# Reading a nanobody interface on TusB

A binder that covers a protein surface displaces water, and the polar groups it buries need new partners. On TusB from Buchnera aphidicola, the site considered here mixes strands, loops and helices, with backbone groups, charges and hydrocarbon close together. The chemical problem is to suit all of these with the loops of a nanobody. All structures and binding effects described here come from modelling, and none is an experimental finding.

Target sequence: MLHILMRSPFEINMILLIDLLRSNDDVVVLQDSVILSVNDNIFLKKLLSIPIVLYAIKQDVYARGIQKIISYKVNVIDYVQFVYLTKKHKKQMSW

Starting nanobody: QVQLQESGGGLVQPGGSLRLSCAASGRTSGYVITGWFRQAPGKGREFVASIDRITGSTDYTDSVKGRFTISRDNAKNTMYLQMNNLKPEDTATYYCARRNFSDSGNREEYYDHWGQGTQVTVSS

Backbone model:
């Protein structure tokens, strides 16, 4: 399943999301959710304890000026790569 | 951290072929682009080829187009560089590298994980 996060992690039920995540799921953070990708974010550590791959949209990272503090464990992708991820998964869920 | 290990270098005559491999030790989720760079003695490190892990899209420096082919095996976490019709000017130490950003640039400062290098010598 592809999980698409757009809101601030303070507006999302992060505990429910973490409980729903399974191996082979992917997580993409867009818009305000890209702050999840910064180093030492408490939710980032919890997300990466699950065998999922975390992606952040380059455009939203750059718009917020956080590119230099993004964790090296996060894949910073463009919209072409995002479209490929949506084709990889049969199901998606927005948060 | 990711550790990258190159192999497949060696001595070859002009017109010959070699296949370089770049294996990553351990599984990591922090890369989007994997590439090859090379450095001849007394010169800077120059871009050779890259591949996008997600889309499979490739890029090559002009001097190797049509002769070199980059590929990946995501299941083995390994990247390959097939080098055909080798020329003396291809003589260099070849490095694999990776980065977690999909920026379109091929500059070496965009890459943050590097292998130790493998020597390729093309001698007539």
């Amino acid at each position: 399943m592809l999980h698409i996060l757009m809101r601030s992690p303070f507006e999302i039920n992060m505990i429910l999301l973490i409980d729903l995540l399974r191996s082979n799921d992917d997580v993409v953070v867009l818009q305000d959710s890209v702050i999840l990708s910064v180093n030492d974010n408490i939710f980032l550590k919890k997300l990466l304890s699950i065998p999922i791959v975390l992606y952040a949209i380059k455009q939203d990272v750059y718009a917020r000026g956080i590119q230099k503090i993004i964790s090296y464990k996060v894949n910073v992708i463009d919209y072409v790569q995002f479209v490929y991820l949506t084709k990889k998964h049969k199901k998606q869920m927005s948060w | 951290q990711v550790q990258l290990q190159e192999s497949g270098g060696g001595l070859v005559q002009p017109g010959g072929s070699l296949r370089l491999s770049c294996a990553a030790s351990g599984r990591t989720s922090g890369y989007v682009i994997t590439g090859w760079f090379r450095q001849a003695p007394g010169k800077g490190r120059e871009f050779v080829a890259s591949i996008d892990r997600i889309t499979g899209s490739t890029d090559y420096t002009d001097s190797v187009k049509g002769r070199f082919t980059i590929s990946r095996d995501n299941a083995k976490n390994t990247m390959y560089l097939q080098m055909n019709n080798l020329k003396p000017e291809d003589t260099a130490t070849y490095y694999c590298a990776r980065r977690n950003f999909s920026d379109s640039g091929n500059r070496e400062e965009y890459y943050d994980h590097w292998g130790q290098g493998t020597q390729v010598t093309v001698s007539s």

Numbering runs sequentially along each chain and follows no antibody scheme. Every swap is made in the binder, whose three binding loops are CDR1, CDR2 and CDR3. Each candidate is built from and compared with the running best, initially the starting nanobody.

## 1. Gly30→Thr/Asp103→Asn

With Gly30→Thr/Asp103→Asn, predicted binding is reduced. Gly30 in CDR1 only grazes the target, whereas Asp103 in CDR3 forms a salt bridge with target Lys58 and a hydrogen bond with target Tyr62. Asparagine removes the charge, a plausible cost, but the candidate has no reliable pose and the swaps are not separated.

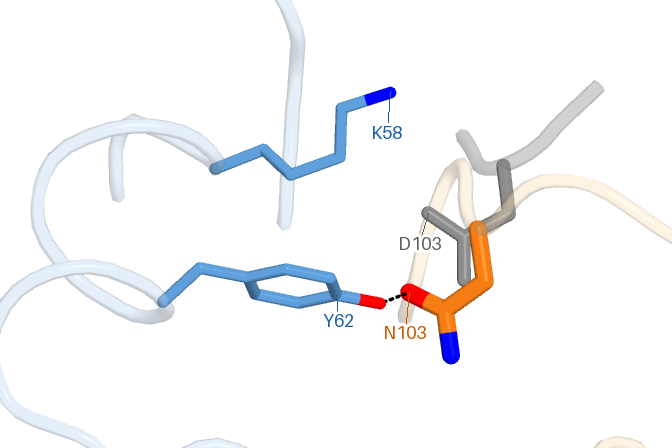
Asp103→Asn beside target Lys58 and Tyr62, with the old side chain gray, the new one orange and target residues blue. Here and below, any dashes link polar atoms that lie close in one sampled model; some don't hold up in repeat predictions, and the text doesn't count them.

## 2. Ser102→Arg

Ser102→Arg is predicted to impair binding. This CDR3 serine pairs backbone to backbone with target Val76 and also hydrogen-bonds to target Gln81 and the backbone of target Val76 and Asp78. Arginine is probably too long for so close a fit, although its placement is uncertain.

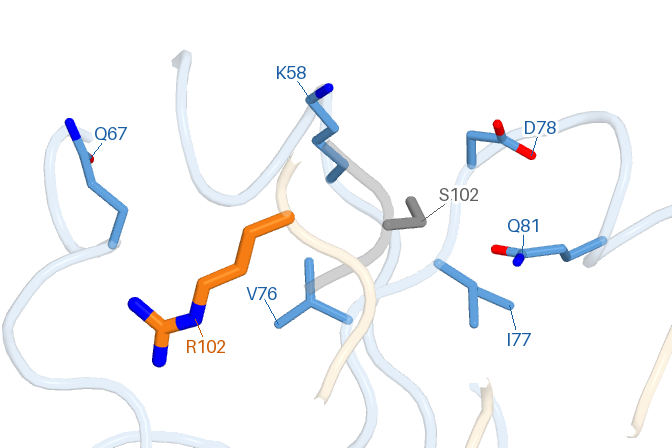
Ser102→Arg among target Val76, Ile77, Asp78 and Gln81.

## 3. Gly30→Thr

Gly30→Thr alone leaves predicted binding essentially unchanged. Threonine, like glycine, only brushes target Lys73 and Asn75. This points to Asp103→Asn as the likely liability in candidate 1. The starting design remains the running best.

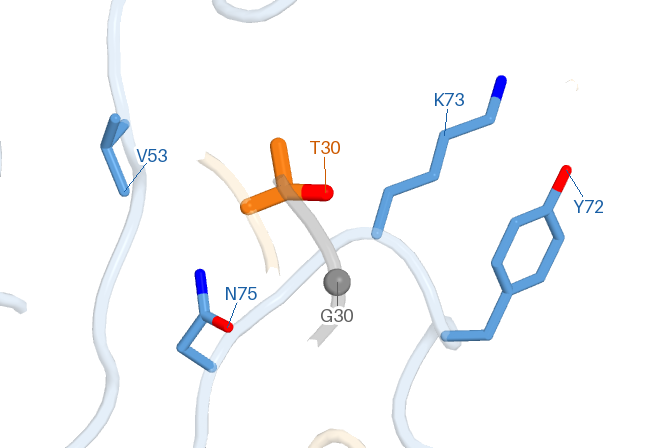
Gly30→Thr near target Val53, Tyr72, Lys73 and Asn75.

## 4. Asp52→Gly/Phe101→Met

The predicted effect of Asp52→Gly/Phe101→Met is strongly negative. Asp52 in CDR2 hydrogen-bonds to target Gln81, and Phe101 in CDR3 rests against target Gln67, Ile70 and Val76. One swap deletes a polar partner and the other trades a rigid ring for a flexible chain. Either could explain why no dependable pose emerges.

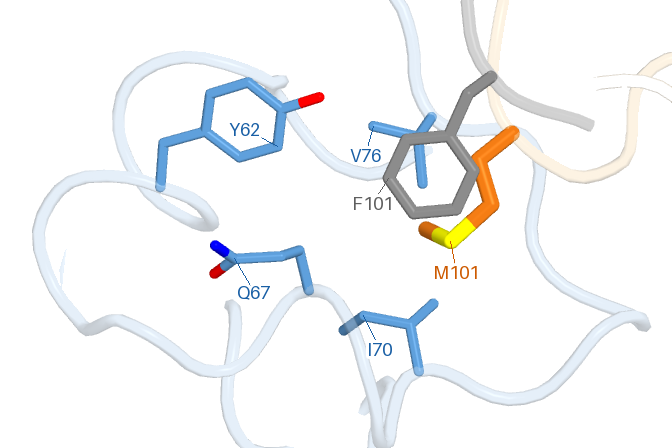
Phe101→Met, laid onto the earlier design's pose, with target Tyr62, Gln67, Ile70 and Val76.

## 5. Thr55→Val/Ser102→His

Thr55→Val/Ser102→His is expected to reduce affinity. Thr55 in CDR2 lies against target Gln81 and Tyr84, and valine keeps its shape but lacks its hydroxyl. Histidine may crowd the Ser102 site, as suspected for arginine, but the complex is poorly defined and neither swap is isolated.

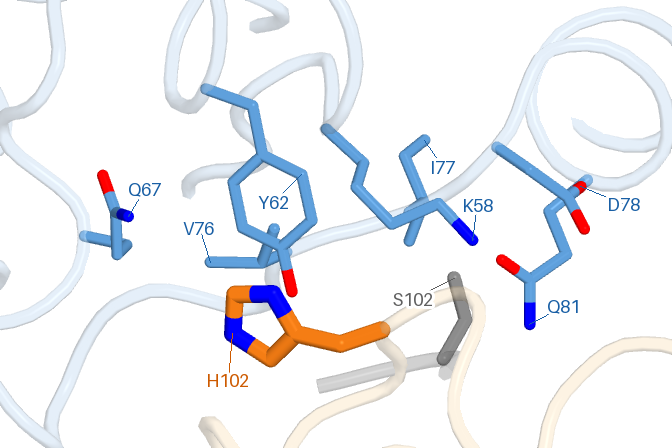
Ser102→His, laid onto the earlier design's pose, with target Val76, Ile77, Asp78 and Gln81.

## 6. Ser29→Gly

Predicted binding is improved by Ser29→Gly. The CDR1 serine makes only glancing contact with target Val53, Lys73 and Asn75, while glycine hydrogen-bonds to target Asn75 through its backbone. The gain plausibly comes from better placement of the main chain. This candidate becomes the running best.

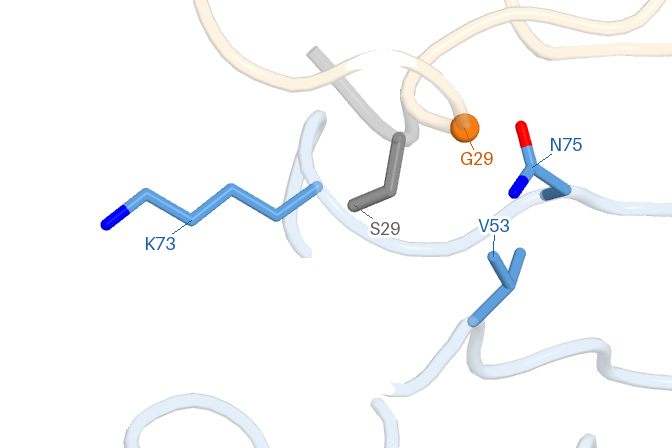
Ser29→Gly near target Val53, Lys73 and Asn75.

## 7. Phe101→Trp/Ser102→Thr

Phe101→Trp/Ser102→Thr is predicted to impair binding severely. Both swaps enlarge CDR3 residues that meet target Val76, though threonine adds only a methyl group and keeps the hydroxyl. The larger tryptophan ring may not fit, but no trustworthy pose is available to check this.

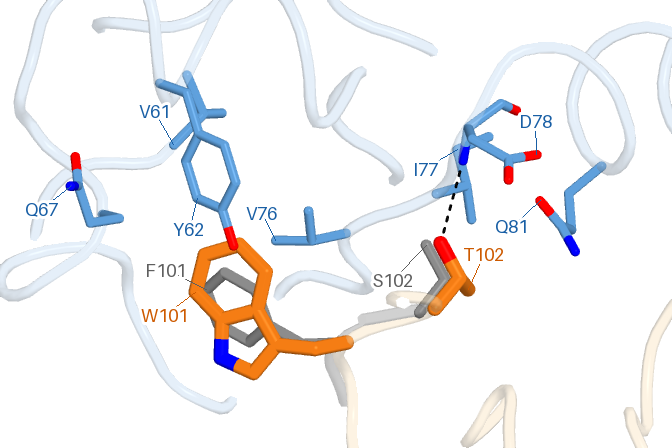
Phe101→Trp/Ser102→Thr with target Tyr62, Gln67, Val76 and Gln81.

## 8. Asp103→Glu/Asp112→Asn

For Asp103→Glu/Asp112→Asn, the predicted effect is strongly positive. Going in, Asp103 no longer shows its salt bridge, but it hydrogen-bonds to and leans on target Tyr62. Glutamate keeps those contacts and the charge. Asn112, also in CDR3, grazes target Tyr72, where aspartate had no lasting contact.

Meanwhile, binder Ser102 gains a backbone hydrogen bond to target Lys58 and loses its bond to the target Asp78 backbone. The loop may be settling differently, but these modest shifts do not clearly explain so large a gain. Both swaps enter the running best.

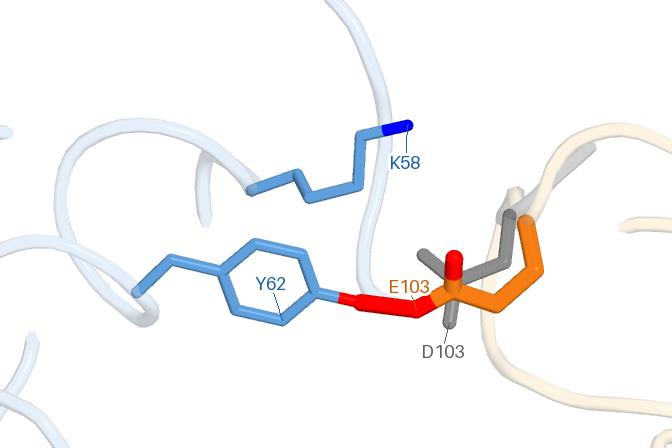
Asp103→Glu beside target Lys58 and Tyr62.

## 9. Ser102→Glu/His113→Leu

Predicted binding is sharply reduced with Ser102→Glu/His113→Leu. His113 in CDR3 has no persistent contact, so suspicion falls on position 102. Glutamate would replace a compact hydrogen-bond donor with a longer, negative side chain near target Asp78, although the resulting pose is unresolved.

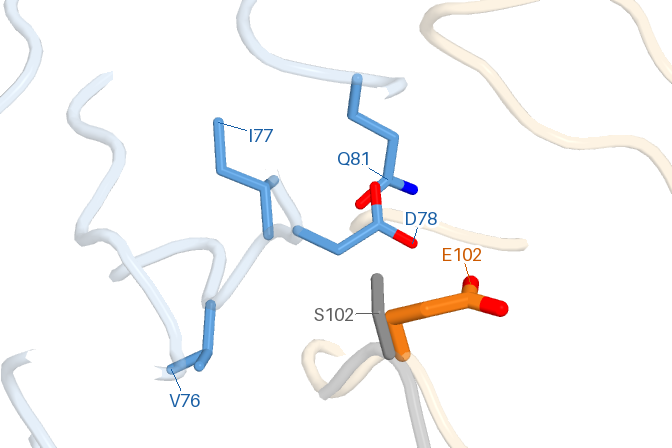
Ser102→Glu among target Val76, Ile77, Asp78 and Gln81.

## 10. Ile54→Thr

Ile54→Thr is expected to reduce affinity greatly. This CDR2 isoleucine nestles against target Tyr55, Gln81 and Leu85, where a strand meets a helix. Threonine is smaller and more polar, so it probably covers this largely hydrophobic patch poorly. The candidate cannot be placed reliably.

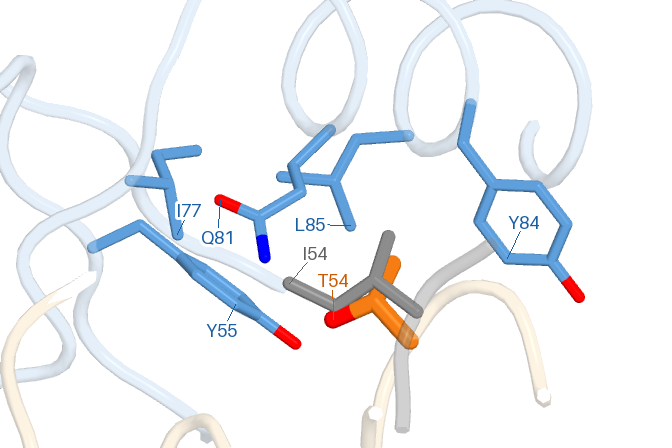
Ile54→Thr with target Tyr55, Ile77, Gln81, Tyr84 and Leu85.

## 11. Arg27→Asp/His113→Leu

After Arg27→Asp/His113→Leu, predicted binding is about the same. Arg27 in CDR1 hydrogen-bonds to the backbone of target Leu48, while aspartate merely skims target Lys73. Binder Arg53 gains a hydrogen bond to target Asn75, possibly compensating. Leu113 stays clear of the target, which supports blaming Glu102 in candidate 9. Neither swap is kept.

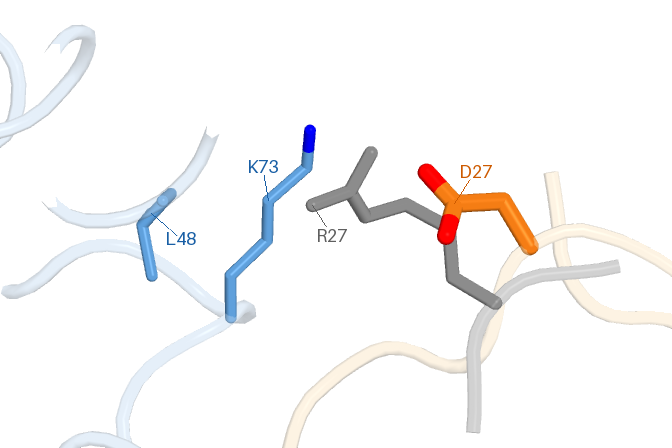
Arg27→Asp near target Leu48 and Lys73.

## 12. Gly30→Asn/Ser102→Thr

Gly30→Asn/Ser102→Thr is expected to enhance affinity. Thr102 preserves the serine's hydrogen bonds to target Lys58, Val76 and Gln81, and now presses against target Gln81 instead of Ile77. Asn30 touches target Lys73 and Asn75 only lightly, and binder Phe101 loses contact with target Gln67.

The credit cannot be divided, and both swaps join the running best. Since threonine is tolerated here, tryptophan looks the likelier problem in candidate 7.

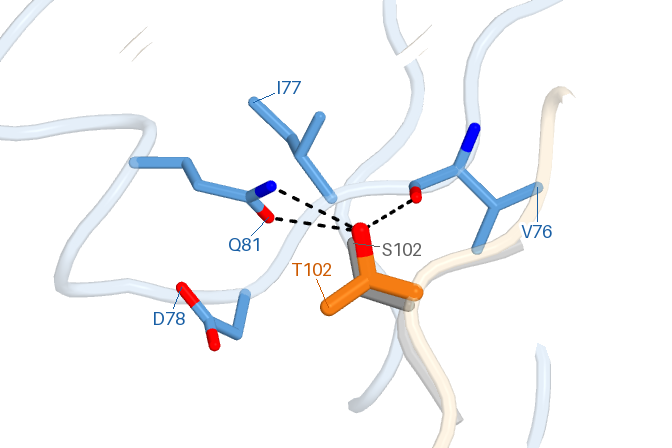
Ser102→Thr among target Val76, Ile77, Asp78 and Gln81.

## 13. Ile54→Asp

The predicted effect is strongly negative for Ile54→Asp. Aspartate would bring a charge against target Tyr55 and Leu85, where shedding its water should be costly. No credible pose results, and together with the threonine result this suggests a need for hydrophobic bulk.

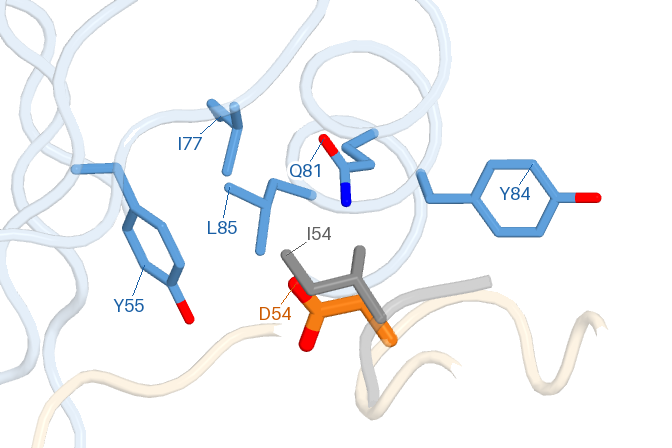
Ile54→Asp, laid onto the earlier design's pose, with target Tyr55, Gln81 and Leu85.

## 14. Gly29→Tyr

Gly29→Tyr has a roughly neutral predicted effect. Tyrosine retains the backbone hydrogen bond to target Asn75 and adds contact with target Val53. Small size is thus apparently not required here, and the bond that glycine and tyrosine share better explains their advantage over serine. Gly29 stays.

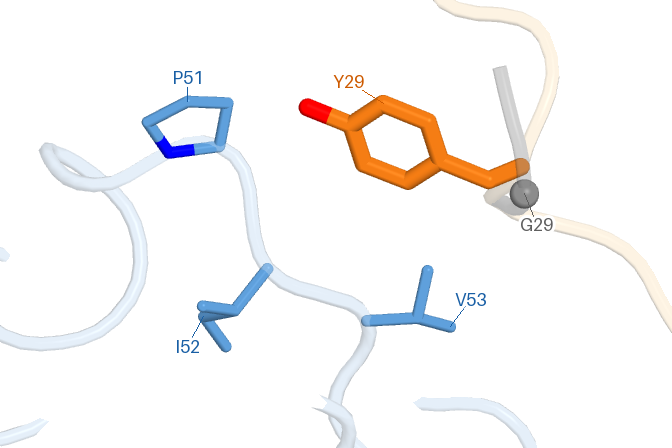
Gly29→Tyr beside target Pro51, Ile52 and Val53.

## 15. Arg53→Lys/Ile54→Thr

With Arg53→Lys/Ile54→Thr, predicted binding is greatly reduced. Arg53 in CDR2 hydrogen-bonds to target Tyr55, and lysine keeps the charge with a different reach. The pose is uncertain, and because Ile54→Thr alone already carries a large predicted penalty, little can be learned about lysine.

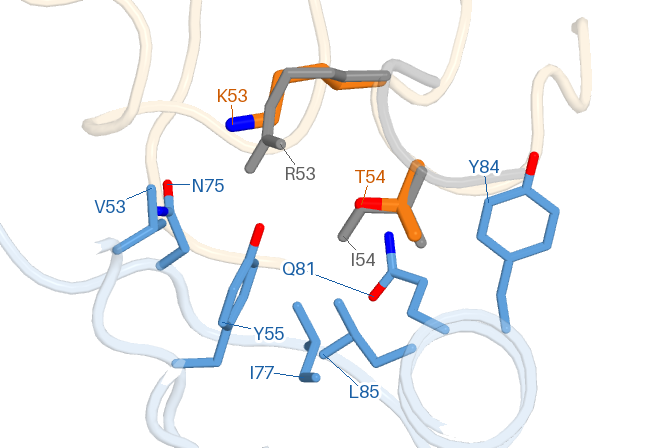
Arg53→Lys/Ile54→Thr with target Tyr55, Asn75, Gln81 and Leu85.

## 16. Asp52→Tyr/Thr55→Gly

Asp52→Tyr/Thr55→Gly is predicted to impair binding markedly. Tyr52 lies against target Gln81 without the aspartate's hydrogen bond. Gly55 gives up the threonine's packing against target Gln81 and Tyr84, retaining only a faint touch on the latter.

The changes spread: binder Ile54 exchanges packing on target Gln81 for a backbone hydrogen bond, and binder Asn100 loses packing on target Tyr72. New contacts from CDR1 apparently cannot make up for the disturbed fit along the helix.

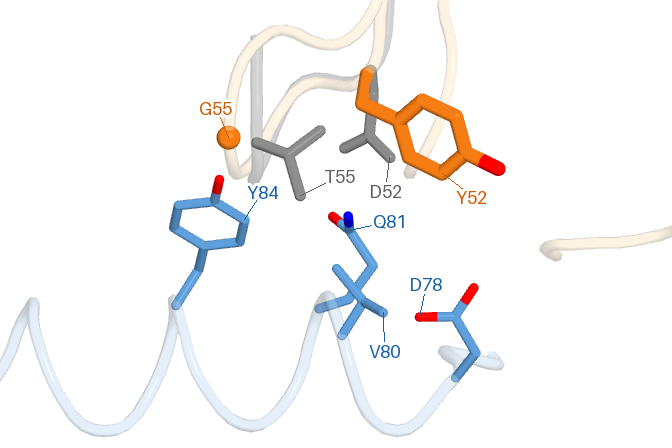
Asp52→Tyr/Thr55→Gly with target Asp78, Val80, Gln81 and Tyr84.

## 17. Arg27→Gln

Predicted binding is effectively unchanged by Arg27→Gln. Arginine here reaches the backbone of target Leu48, Ile50 and Ile52, whereas glutamine holds no stable contact. Binder Asn30 gains packing on target Lys73, and binder Thr102 loses its bond to target Lys58. The arginine's bonds may be worth little because water can replace them. The swap is not kept.

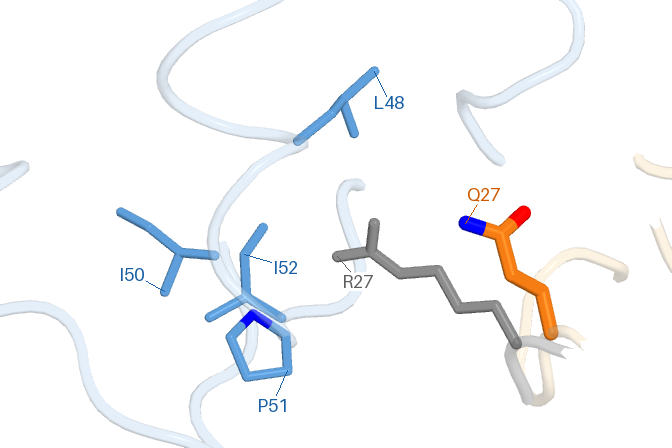
Arg27→Gln near target Leu48, Ile50, Pro51 and Ile52.

## 18. Asn100→Phe

A large reduction in affinity is expected from Asn100→Phe. This CDR3 asparagine hydrogen-bonds to the backbone of target Tyr72 and Val74, lies against target Tyr72, and pairs its own backbone with target Val76. A phenyl ring cannot supply the amide's hydrogen bonds and may disrupt the pairing too, though no convincing pose is found.

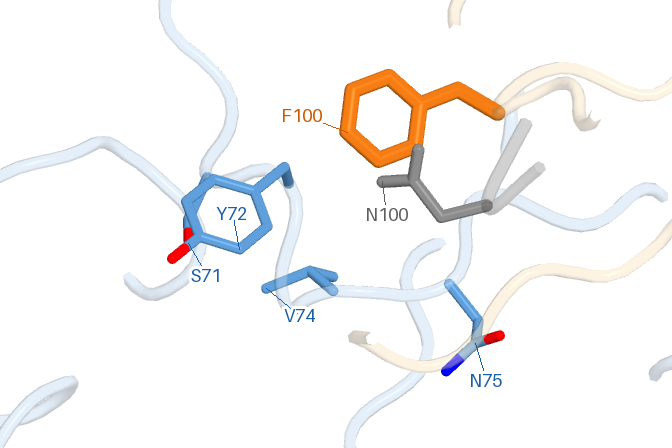
Asn100→Phe with target Ser71, Tyr72, Val74 and Asn75.

## The resulting design

Candidate 12 is the overall best, carrying Ser29→Gly/Gly30→Asn/Ser102→Thr/Asp103→Glu/Asp112→Asn. Its interface is modelled with confidence, and its predicted binding is greatly improved over the start.

Final nanobody: QVQLQESGGGLVQPGGSLRLSCAASGRTGNYVITGWFRQAPGKGREFVASIDRITGSTDYTDSVKGRFTISRDNAKNTMYLQMNNLKPEDTATYYCARRNFTESGNREEYYNHWGQGTQVTVSS

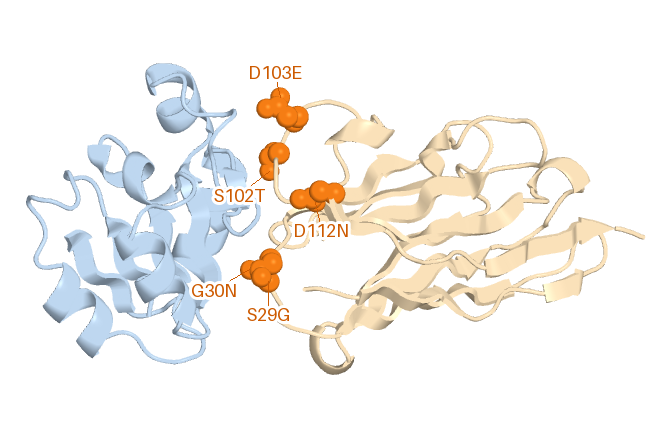
The whole final complex, with the target pale blue, the binder pale orange and side chains that differ from the start as orange spheres.

## What this target wants

The predictions favor a binder that satisfies the target backbone around Val74 to Val76. In CDR3, that means an amide at Asn100 and a small hydroxyl side chain, serine or threonine, at 102. They also favor keeping Phe101 against target Val76 and an acid at 103 facing target Tyr62, although the evidence for both comes from paired swaps.

In CDR2, the predictions favor hydrophobic Ile54 against target Tyr55 and Leu85. Asp52 and Thr55 beside target Gln81 also appear worth keeping, though neither is changed alone. CDR1 offers more freedom at 27, 29 and 30, with backbone hydrogen bonding to target Asn75 the feature to preserve.

The choices to avoid, on these predictions, are a small polar or charged residue at 54, a bulky hydrophobic ring at 100, and a large or charged side chain at 102.